The target is a DUF6916 domain-containing protein from Nitrospirillum amazonense.

Target sequence: MLGELKAEHFLPLIDQDFTVTYPDYQETLKLYEIEHGKKSVAPGRFRDPFSLFFNGSDPERVLNQQIHPVTHPTLGTLEIFLVPLGRNENGTFYYQAVFS

Starting nanobody binder, numbered sequentially along the chain: DVQLVESGGGLVQPGGSLRLSCAASGRTSSAYADGWFRQAPGKEREFVVAILPNGFKVDAVSLEGRFTISRDNAKNTVYLQINSLRPEDTAVYYCASEYNAPGGFFRSSSAMDYWGQGTLVTVSS

Predicted complex (target, then binder):
């Protein structure tokens, strides 16, 4: 399932909220950018790499660099590896998800 | 069991610099987010800076980058470099650690699993 997703599956979801949920914590991630990778490492049927960029909503917590359960109403729950990249001016954090 | 011991506090002049150390024991450093908090007289304890298990660093926006955290995993020691010291930086500084939880690191003092005893930094002319 996750390996079949392409950048165009996320295009209509720009500016929409995704949710990361744990028993006692929830973070809202807003998809703000999609970036295509420029290199295909294998010919044939492999997916071209791409990245999603998310803005978090909580200035008091940063998500660890790990796989997180990320939910969207259209896509359900996906196990997405998130990399914290930095902090926005308003104190919230932004993240990258790499699909390769 | 995890223990944290701060050192390096003292009296410094405005504009000066100071490096605090936090010796950790009873743990594997790569499993913890480590951070520094401070408490000025009459104020609540506040977040200063942290370093996550993967090395990602977080600071309080209001501190303008004057506080830098680093970690030496071989020595199980966490450092806080304080530059361009101001009188308002006078506080007791605490080293704190949070075991890597599934969701991530909280910048709240209530989320910390372990605390040091604190070291006093006084900035005065």
């Amino acid at each position: 399932m996750l390996g079949e997703l392409k950048a165009e599956h996320f295009l209509p979801l720009i500016d929409q909220d995704f949710t990361v949920t744990y028993p006692d914590y929830q973070e809202t991630l807003k998809l703000y950018e999609i970036e295509h990778g420029k290199k295909s490492v294998a010919p044939g049927r492999f997916r071209d790499p791409f990245s999603l960029f998310f803005n978090g909503s909580d200035p008091e917590r940063v998500l660890n660099q790990q796989i997180h359960p990320v939910t969207h109403p259209t896509l359900g729950t996906l196990e997405i590896f998130l990399v914290p990249l930095g902090r926005n001016e308003n104190g919230t954090f932004y993240y990258q998800a790499v699909f390769s | 069991d995890v223990q944290l011991v701060e050192s390096g506090g003292g009296l410094v002049q405005p504009g000066g610099s100071l490096r605090l150390s936090c010796a950790a024991s009873g743990r594997t450093s790569s499993a913890y987010a480590d951070g520094w908090f401070r408490q000025a007289p009459g104020k609540e304890r506040e977040f200063v800076v942290a370093i996550l298990p993967n090395g990602f660093k977080v600071d309080a926006v209001s501190l303008e980058g004057r506080f830098t955290i680093s970690r030496d995993n071989a020595k199980n020691t966490v450092y806080l470099q304080i530059n361009s010291l101001r009188p308002e930086d006078t506080a007791v500084y605490y080293c704190a650690s949070e075991y890597n939880a599934p969701g991530g690191f909280f910048r709240s003092s209530s989320a910390m699993d372990y605390w040091g005893q604190g070291t006093l930094v006084t900035v005065s002319s």

All structures, contacts and binding outcomes here are computed predictions, not measurements.

## Leu52 to Gln

The binder's Leu52, in CDR2, rests against target Val62. Does the Gln variant show enhanced predicted affinity over the starting design?

No, it is diminished, and the mutation is dropped. No reliable pose emerges, so new contacts are unknown. A polar amide is probably a poor replacement for leucine beside a nonpolar valine.

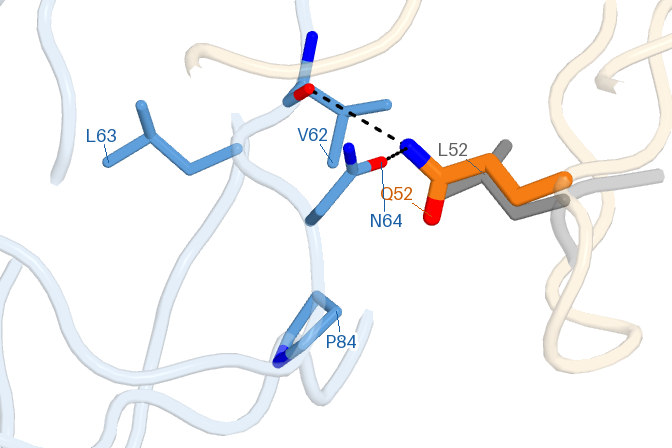
Binder Leu52 to Gln near target Val62, Leu63, Asn64 and Pro84, with the old side chain gray, the new one orange and target residues blue. The close-ups each come from a single predicted structure, whose polar contacts are dashed; the text follows the consensus of the predictions, so the two can differ.

## Arg107 to Lys

In CDR3, Arg107 hydrogen-bonds to the backbones of target Pro59 and Glu60. It also lies against Glu60 and forms a salt bridge with it, but sits near the like-charged target Arg87. With Lys here, should we expect the binder to improve?

Yes, improvement is expected, and this becomes the working design. Lysine keeps the backbone bonds and packing, while both the salt bridge and the close approach to Arg87 disappear. Relief of repulsion may outweigh the lost ion pair. Nearby, binder Phe106 trades target Tyr25 for Glu60.

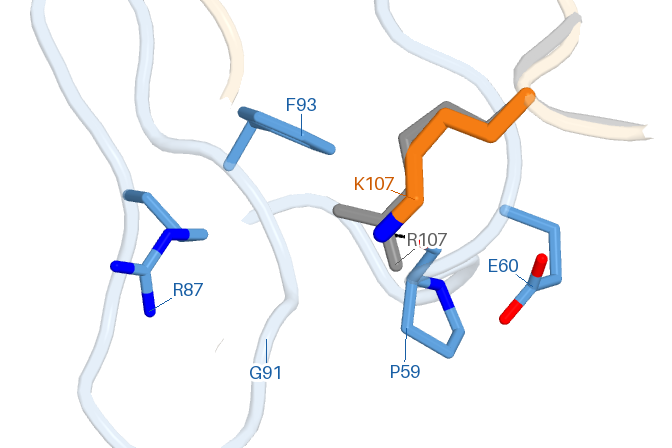
Binder Arg107 to Lys, with target Pro59, Glu60, Arg87 and Phe93.

## Phe105 to Lys

Phe105, in CDR3, lies against target Val62, and their backbones share a hydrogen bond. Judge the Lys variant: does predicted binding drop?

Yes, it drops, so Phe105 stays. The binder cannot be placed with confidence. A flexible, charged chain likely covers the valine less well than a broad aromatic ring.

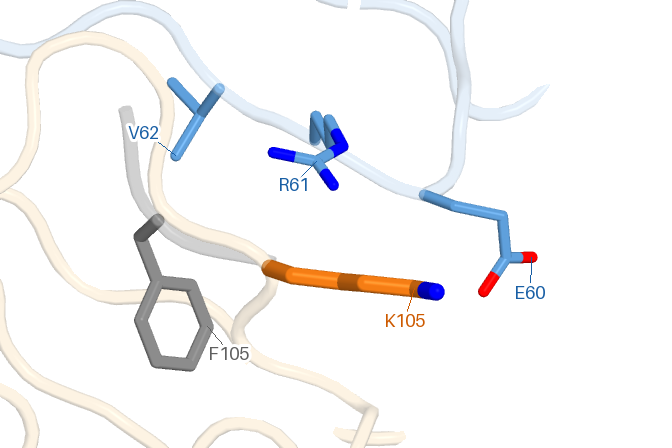
Binder Phe105 to Lys, with target Glu60, Arg61 and Val62.

## Phe106 to Trp

The neighboring Phe106 leans on target Glu60 and Arg61. Is Trp predicted to be deleterious to binding?

No, it is predicted to be advantageous and joins the working design. Tryptophan touches the same two residues, and its larger ring may cover their long side chains more fully. The gain comes despite looser contact between binder Leu52 and target Val62, and between binder Pro102 and target Tyr22.

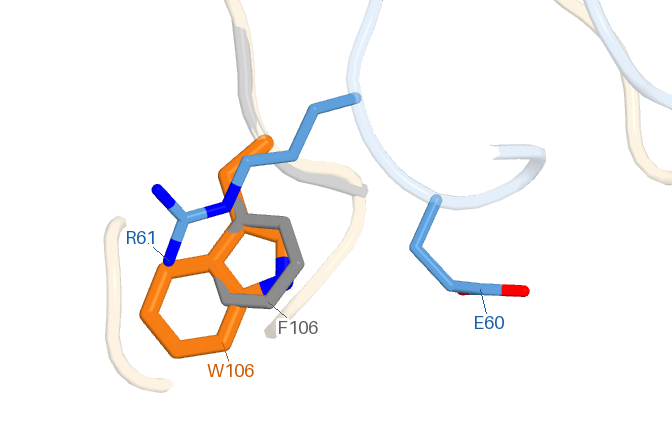
Binder Phe106 to Trp, with target Glu60 and Arg61.

## Gly104 to His

Gly104, in CDR3, only grazes target Val62, Leu63 and Asn64. Would ordering the His variant give a better binder than the working design?

No, a worse binder is predicted, and the variant is set aside. Histidine gains a backbone hydrogen bond with Val62 and rests against Asn64. However, binder Ala101 loses its bond to Asn64, binder Phe56 leaves Val62, and contacts around target Arg87 rearrange. Fitting in the ring may cost as much as it adds, or more, though these mixed changes reveal no clear cause.

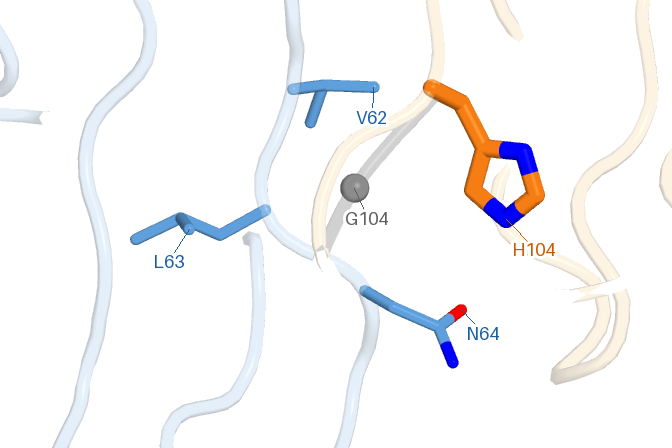
Binder Gly104 to His, with target Val62, Leu63 and Asn64.

## Lys107 to Leu

Lys107 hydrogen-bonds to the backbones of target Pro59 and Glu60 and lies against Glu60. Does the Leu variant show enhanced predicted affinity over the working design?

No, it is comparable, and Lys107 remains. Leucine loses the Pro59 bond, keeps the Glu60 contacts and reaches target Phe93. Meanwhile, binder Asp59 swaps its salt bridge with target Arg87 for a backbone hydrogen bond. Nonpolar contact may offset the polar losses, suggesting that position 107 does not need a positive charge.

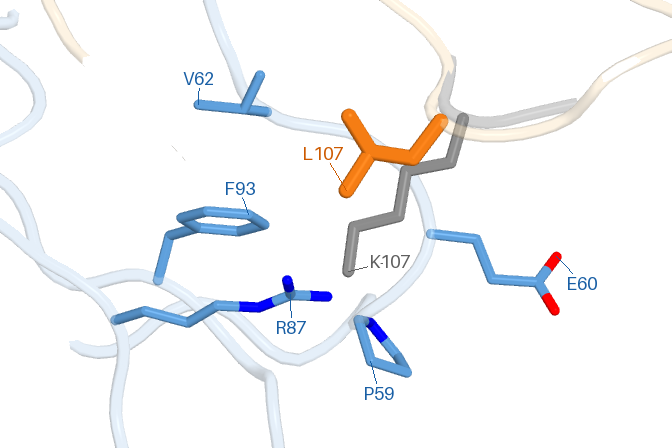
Binder Lys107 to Leu, with target Pro59, Glu60, Arg87 and Phe93.

## Tyr99 to Arg

Tyr99, in CDR3, has no lasting contact with the target. If we introduce Arg, should we expect improvement?

No, expect a decline, so Tyr99 is kept. Arginine makes no lasting contact either, and binder Pro102 regains its touch on target Tyr22. The contacts do not explain the decline; tyrosine may help support the loop.

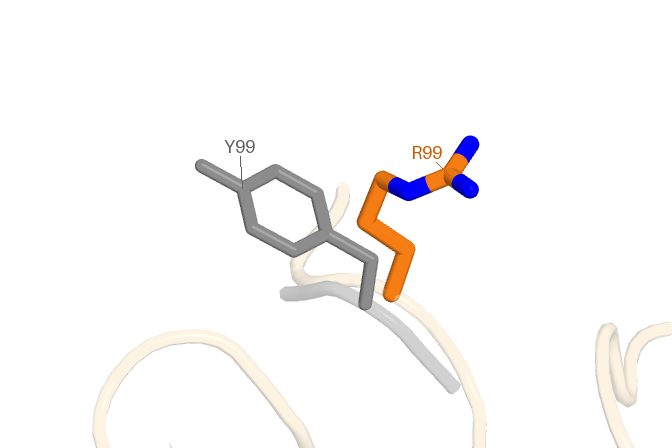
Binder Tyr99 to Arg, with no target residue near enough to be drawn.

## Phe105 to Ile

Phe105 meets target Val62 through both side-chain packing and a backbone hydrogen bond. Judge the Ile variant: does predicted binding drop?

Yes, it drops sharply, and Phe105 is retained. No dependable pose is found. With both lysine and isoleucine faring worse, hydrophobicity alone seems insufficient, and the ring's size and flat shape probably matter.

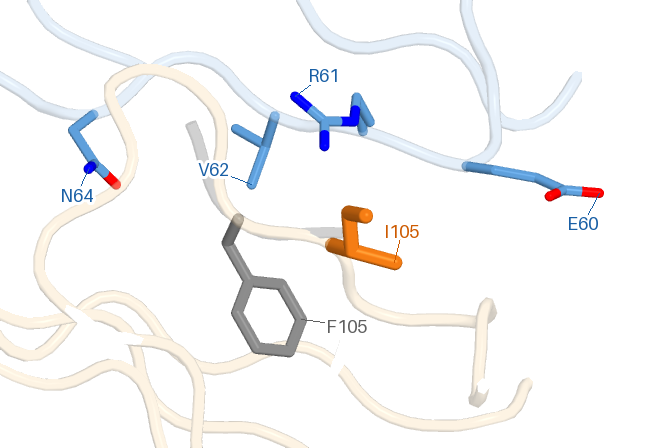
Binder Phe105 to Ile, with target Glu60, Arg61, Val62 and Asn64.

## Asp59 to Ile

The binder's Asp59, in CDR2, forms a salt bridge with target Arg87. Is Ile predicted to be deleterious?

Yes, strongly deleterious in the prediction, so Asp59 stays. The variant has no trustworthy pose. A purely nonpolar side chain offers arginine neither a charge nor a hydrogen-bond partner, which may explain the loss.

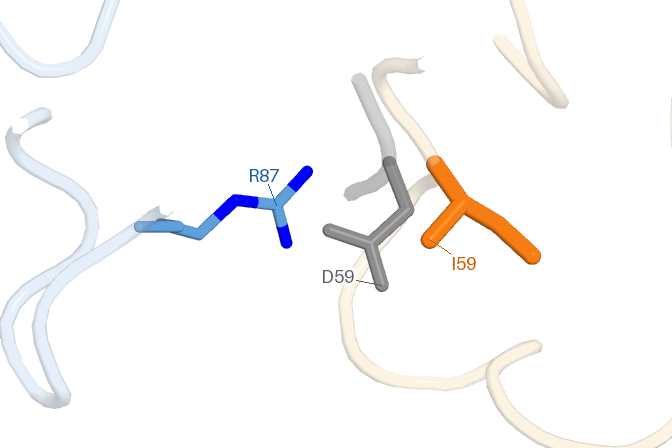
Binder Asp59 to Ile, with target Arg87.

## Asn54 to Ser with Gly104 to His

Asn54, in CDR2, touches and hydrogen-bonds to target Gln65, while Gly104 brushes target Val62, Leu63 and Asn64. Would ordering Ser54 and His104 together give a better binder?

Yes, a better binder is predicted, and both mutations enter the working design. Serine touches Gln65 without the hydrogen bond, and histidine again bonds to the Val62 backbone and lies against Asn64. Binder Leu52 and Pro102 regain their packing, while binder Asp59 exchanges its salt bridge with target Arg87 for a backbone bond.

His104 alone lowered predicted binding, so Ser54 makes the difference when histidine is present, perhaps by leaving the loops more room to settle. Whether serine would help alone is untested.

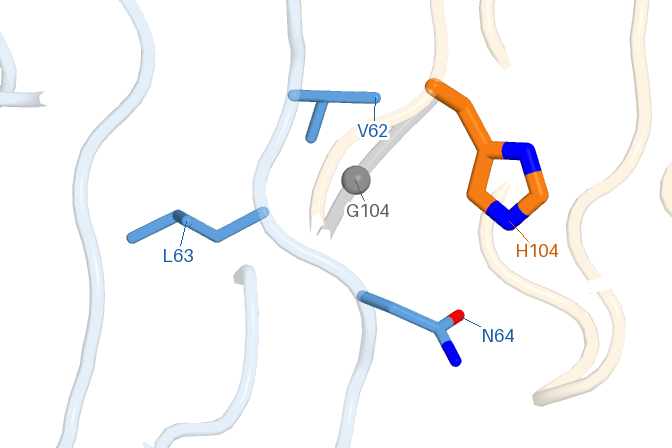
The binder's Gly104 to His mutation, with target Val62, Leu63 and Asn64.

## Asp59 to Thr

Binder Asp59 now holds target Arg87 through a backbone hydrogen bond. Does the Thr variant show enhanced predicted affinity?

No, it is comparable, and Asp59 remains. Threonine keeps that bond, and in this design there is no salt bridge to lose. It is branched like isoleucine but carries a hydroxyl, so polarity may be what makes it acceptable.

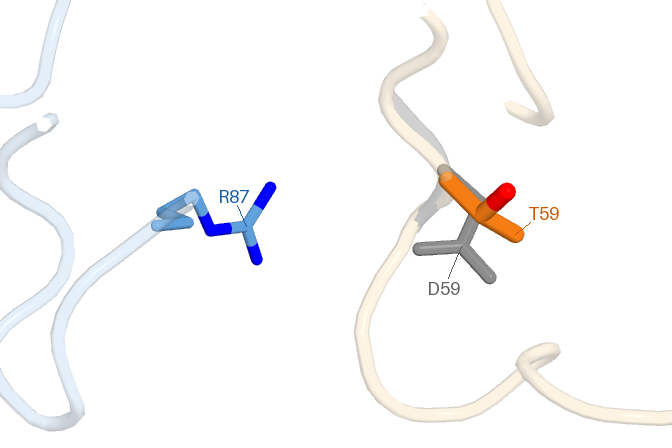
Binder Asp59 to Thr, with target Arg87.

## Ala33 to Pro

Ala33, in CDR1, makes no persistent contact with the target. With Pro here, should we expect the binder to improve?

Yes, improvement is expected, and Pro33 is carried forward. Proline also stays clear of the target, but the pose shifts. At target Arg87, binder Asp59 recovers its salt bridge in place of the backbone bond, and framework Val61 packs again. At target Asn64, a backbone bond from binder Gly103 replaces the bond from binder Asn100. Binder Leu52 eases away from target Val62. The effect is presumably indirect, with the rigid proline altering how the loops sit.

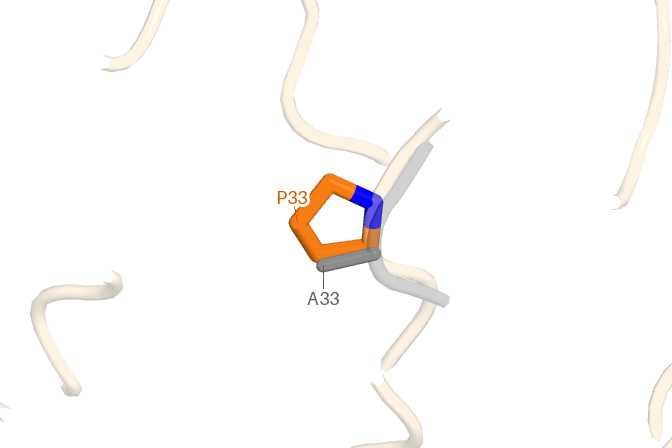
Binder Ala33 to Pro, with no target residue near enough to be drawn.

## Gly103 to Ile

Gly103, in CDR3, shares a backbone hydrogen bond with target Asn64. Judge the Ile variant: does predicted binding drop?

Yes, it drops steeply, and Gly103 is kept. Isoleucine lies against target Tyr22, Tyr25 and Arg61, and the pose moves. Binder Pro102 takes over the Asn64 backbone bond, binder His104 loses Tyr25, and binder Asp59 and Val61 lose their hold on target Arg87. The added bulk seems to displace the loop, costing more than the new packing returns.

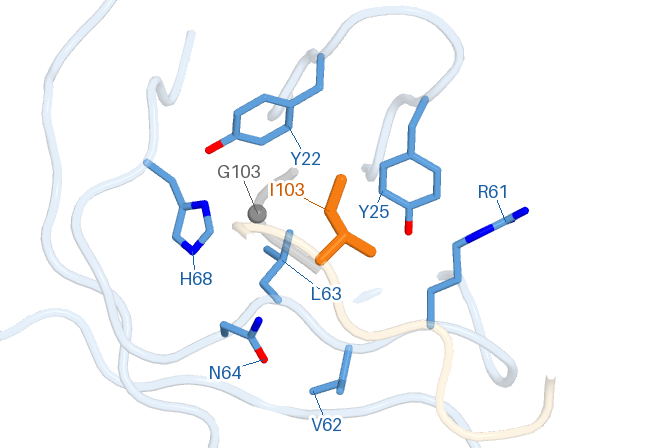
Binder Gly103 to Ile, with target Tyr22, Tyr25, Arg61 and Asn64.

## Leu52 to Lys

Leu52 now only skims target Val62 and Asn64. Is Lys predicted to be deleterious?

Yes, the predicted harm is large, and Leu52 stays. No convincing pose results. Such light contact does not explain the loss, but leucine may fill a nonpolar space among the binder's loops that suits neither lysine nor glutamine.

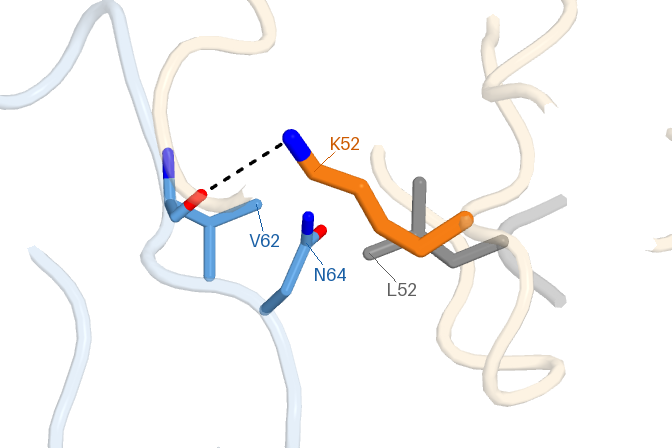
Binder Leu52 to Lys, with target Val62 and Asn64.

## Leu52 to Pro

The same Leu52 sits at the fringe of target Val62 and Asn64. Would ordering the Pro variant give a better binder?

No, a far worse binder is predicted, again without a reliable pose, so leucine remains. Proline is nonpolar, but it is shorter and constrains the backbone. Together, the three replacements suggest that leucine's shape matters along with its hydrophobicity.

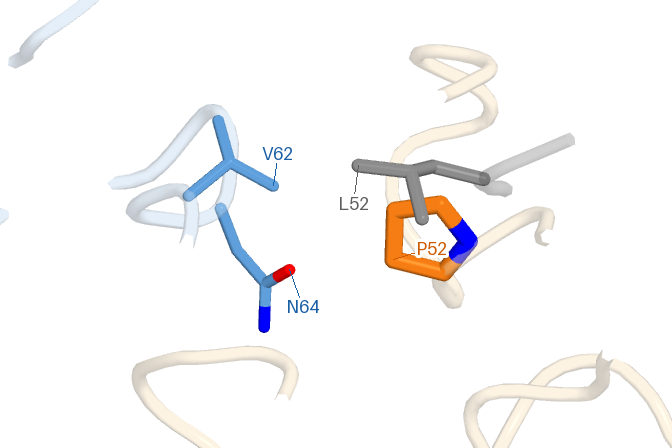
Binder Leu52 to Pro, with target Val62 and Asn64.

## Asp59 to Ala

Binder Asp59 is once more in a salt bridge with target Arg87. Does the Ala variant show enhanced predicted affinity?

No, it is greatly diminished, and Asp59 is retained. Alanine hardly reaches Arg87, and a new salt bridge from binder Glu64 to that arginine does not compensate. Alongside the isoleucine and threonine results, this suggests that position 59 needs a polar side chain.

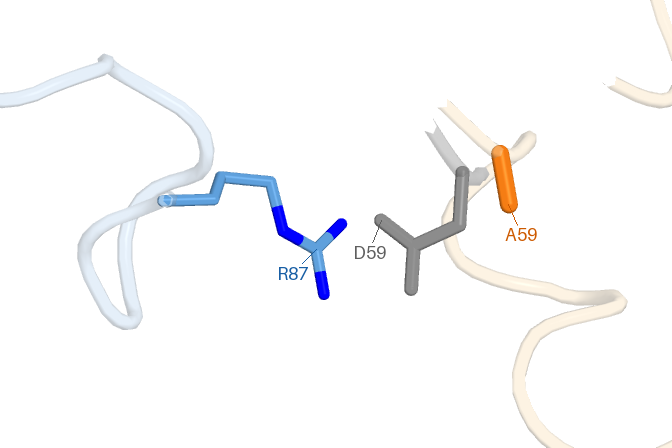
Binder Asp59 to Ala, with target Arg87.

## Ser54 to Lys

Ser54 rests against target Gln65. If we introduce Lys, should we expect improvement?

No, expect a decline, so Ser54 stays. Lysine touches the same residue and finds no new partner. The contacts give no clear explanation, though a long, charged chain may fit poorly where compact serine does well.

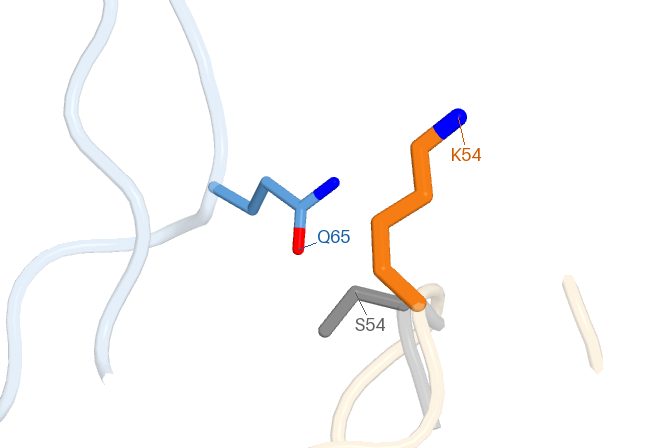
Binder Ser54 to Lys, with target Gln65.

## The resulting design

The best design overall carries Ala33 to Pro, Asn54 to Ser, Gly104 to His, Phe106 to Trp and Arg107 to Lys. It is predicted to bind far better than the starting nanobody, with a confidently modelled interface.

Final sequence: DVQLVESGGGLVQPGGSLRLSCAASGRTSSAYPDGWFRQAPGKEREFVVAILPSGFKVDAVSLEGRFTISRDNAKNTVYLQINSLRPEDTAVYYCASEYNAPGHFWKSSSAMDYWGQGTLVTVSS

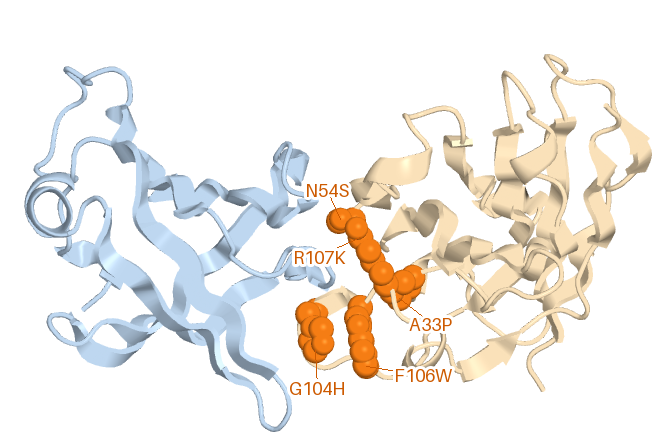
The whole final complex, with the target pale blue, the binder pale orange and side chains that differ from the start as orange spheres.

## What this target wants

The predictions favor a CDR3 that runs along target residues Pro59 to Asn64, held by backbone hydrogen bonds from binder Gly103, Phe105 and Lys107. They favor glycine at 103, an aromatic ring at 105 against target Val62, and tryptophan at 106 over target Glu60 and Arg61. At 107, lysine or leucine appears preferable to arginine. His104 ends up against target Tyr25, Arg61 and Leu63, but its introduction was favorable only together with the small Ser54 beside target Gln65.

On the CDR2 side, the predictions favor a polar residue at 59 facing target Arg87: aspartate, or threonine in a design where the salt bridge was already absent. Binder Phe56 covers target Pro84, Leu85, Gly86 and Phe93, binder Val58 meets Phe93, and framework Val61 meets Arg87. These three were never varied, so their preferences are unknown.

Binder positions with little or no target contact matter too, with Pro33, Leu52 and Tyr99 all favored. The predictions argue against replacing Leu52 or Phe105, adding bulk at 103, putting a nonpolar residue at 59, and introducing a long, positive side chain at 54 or 99.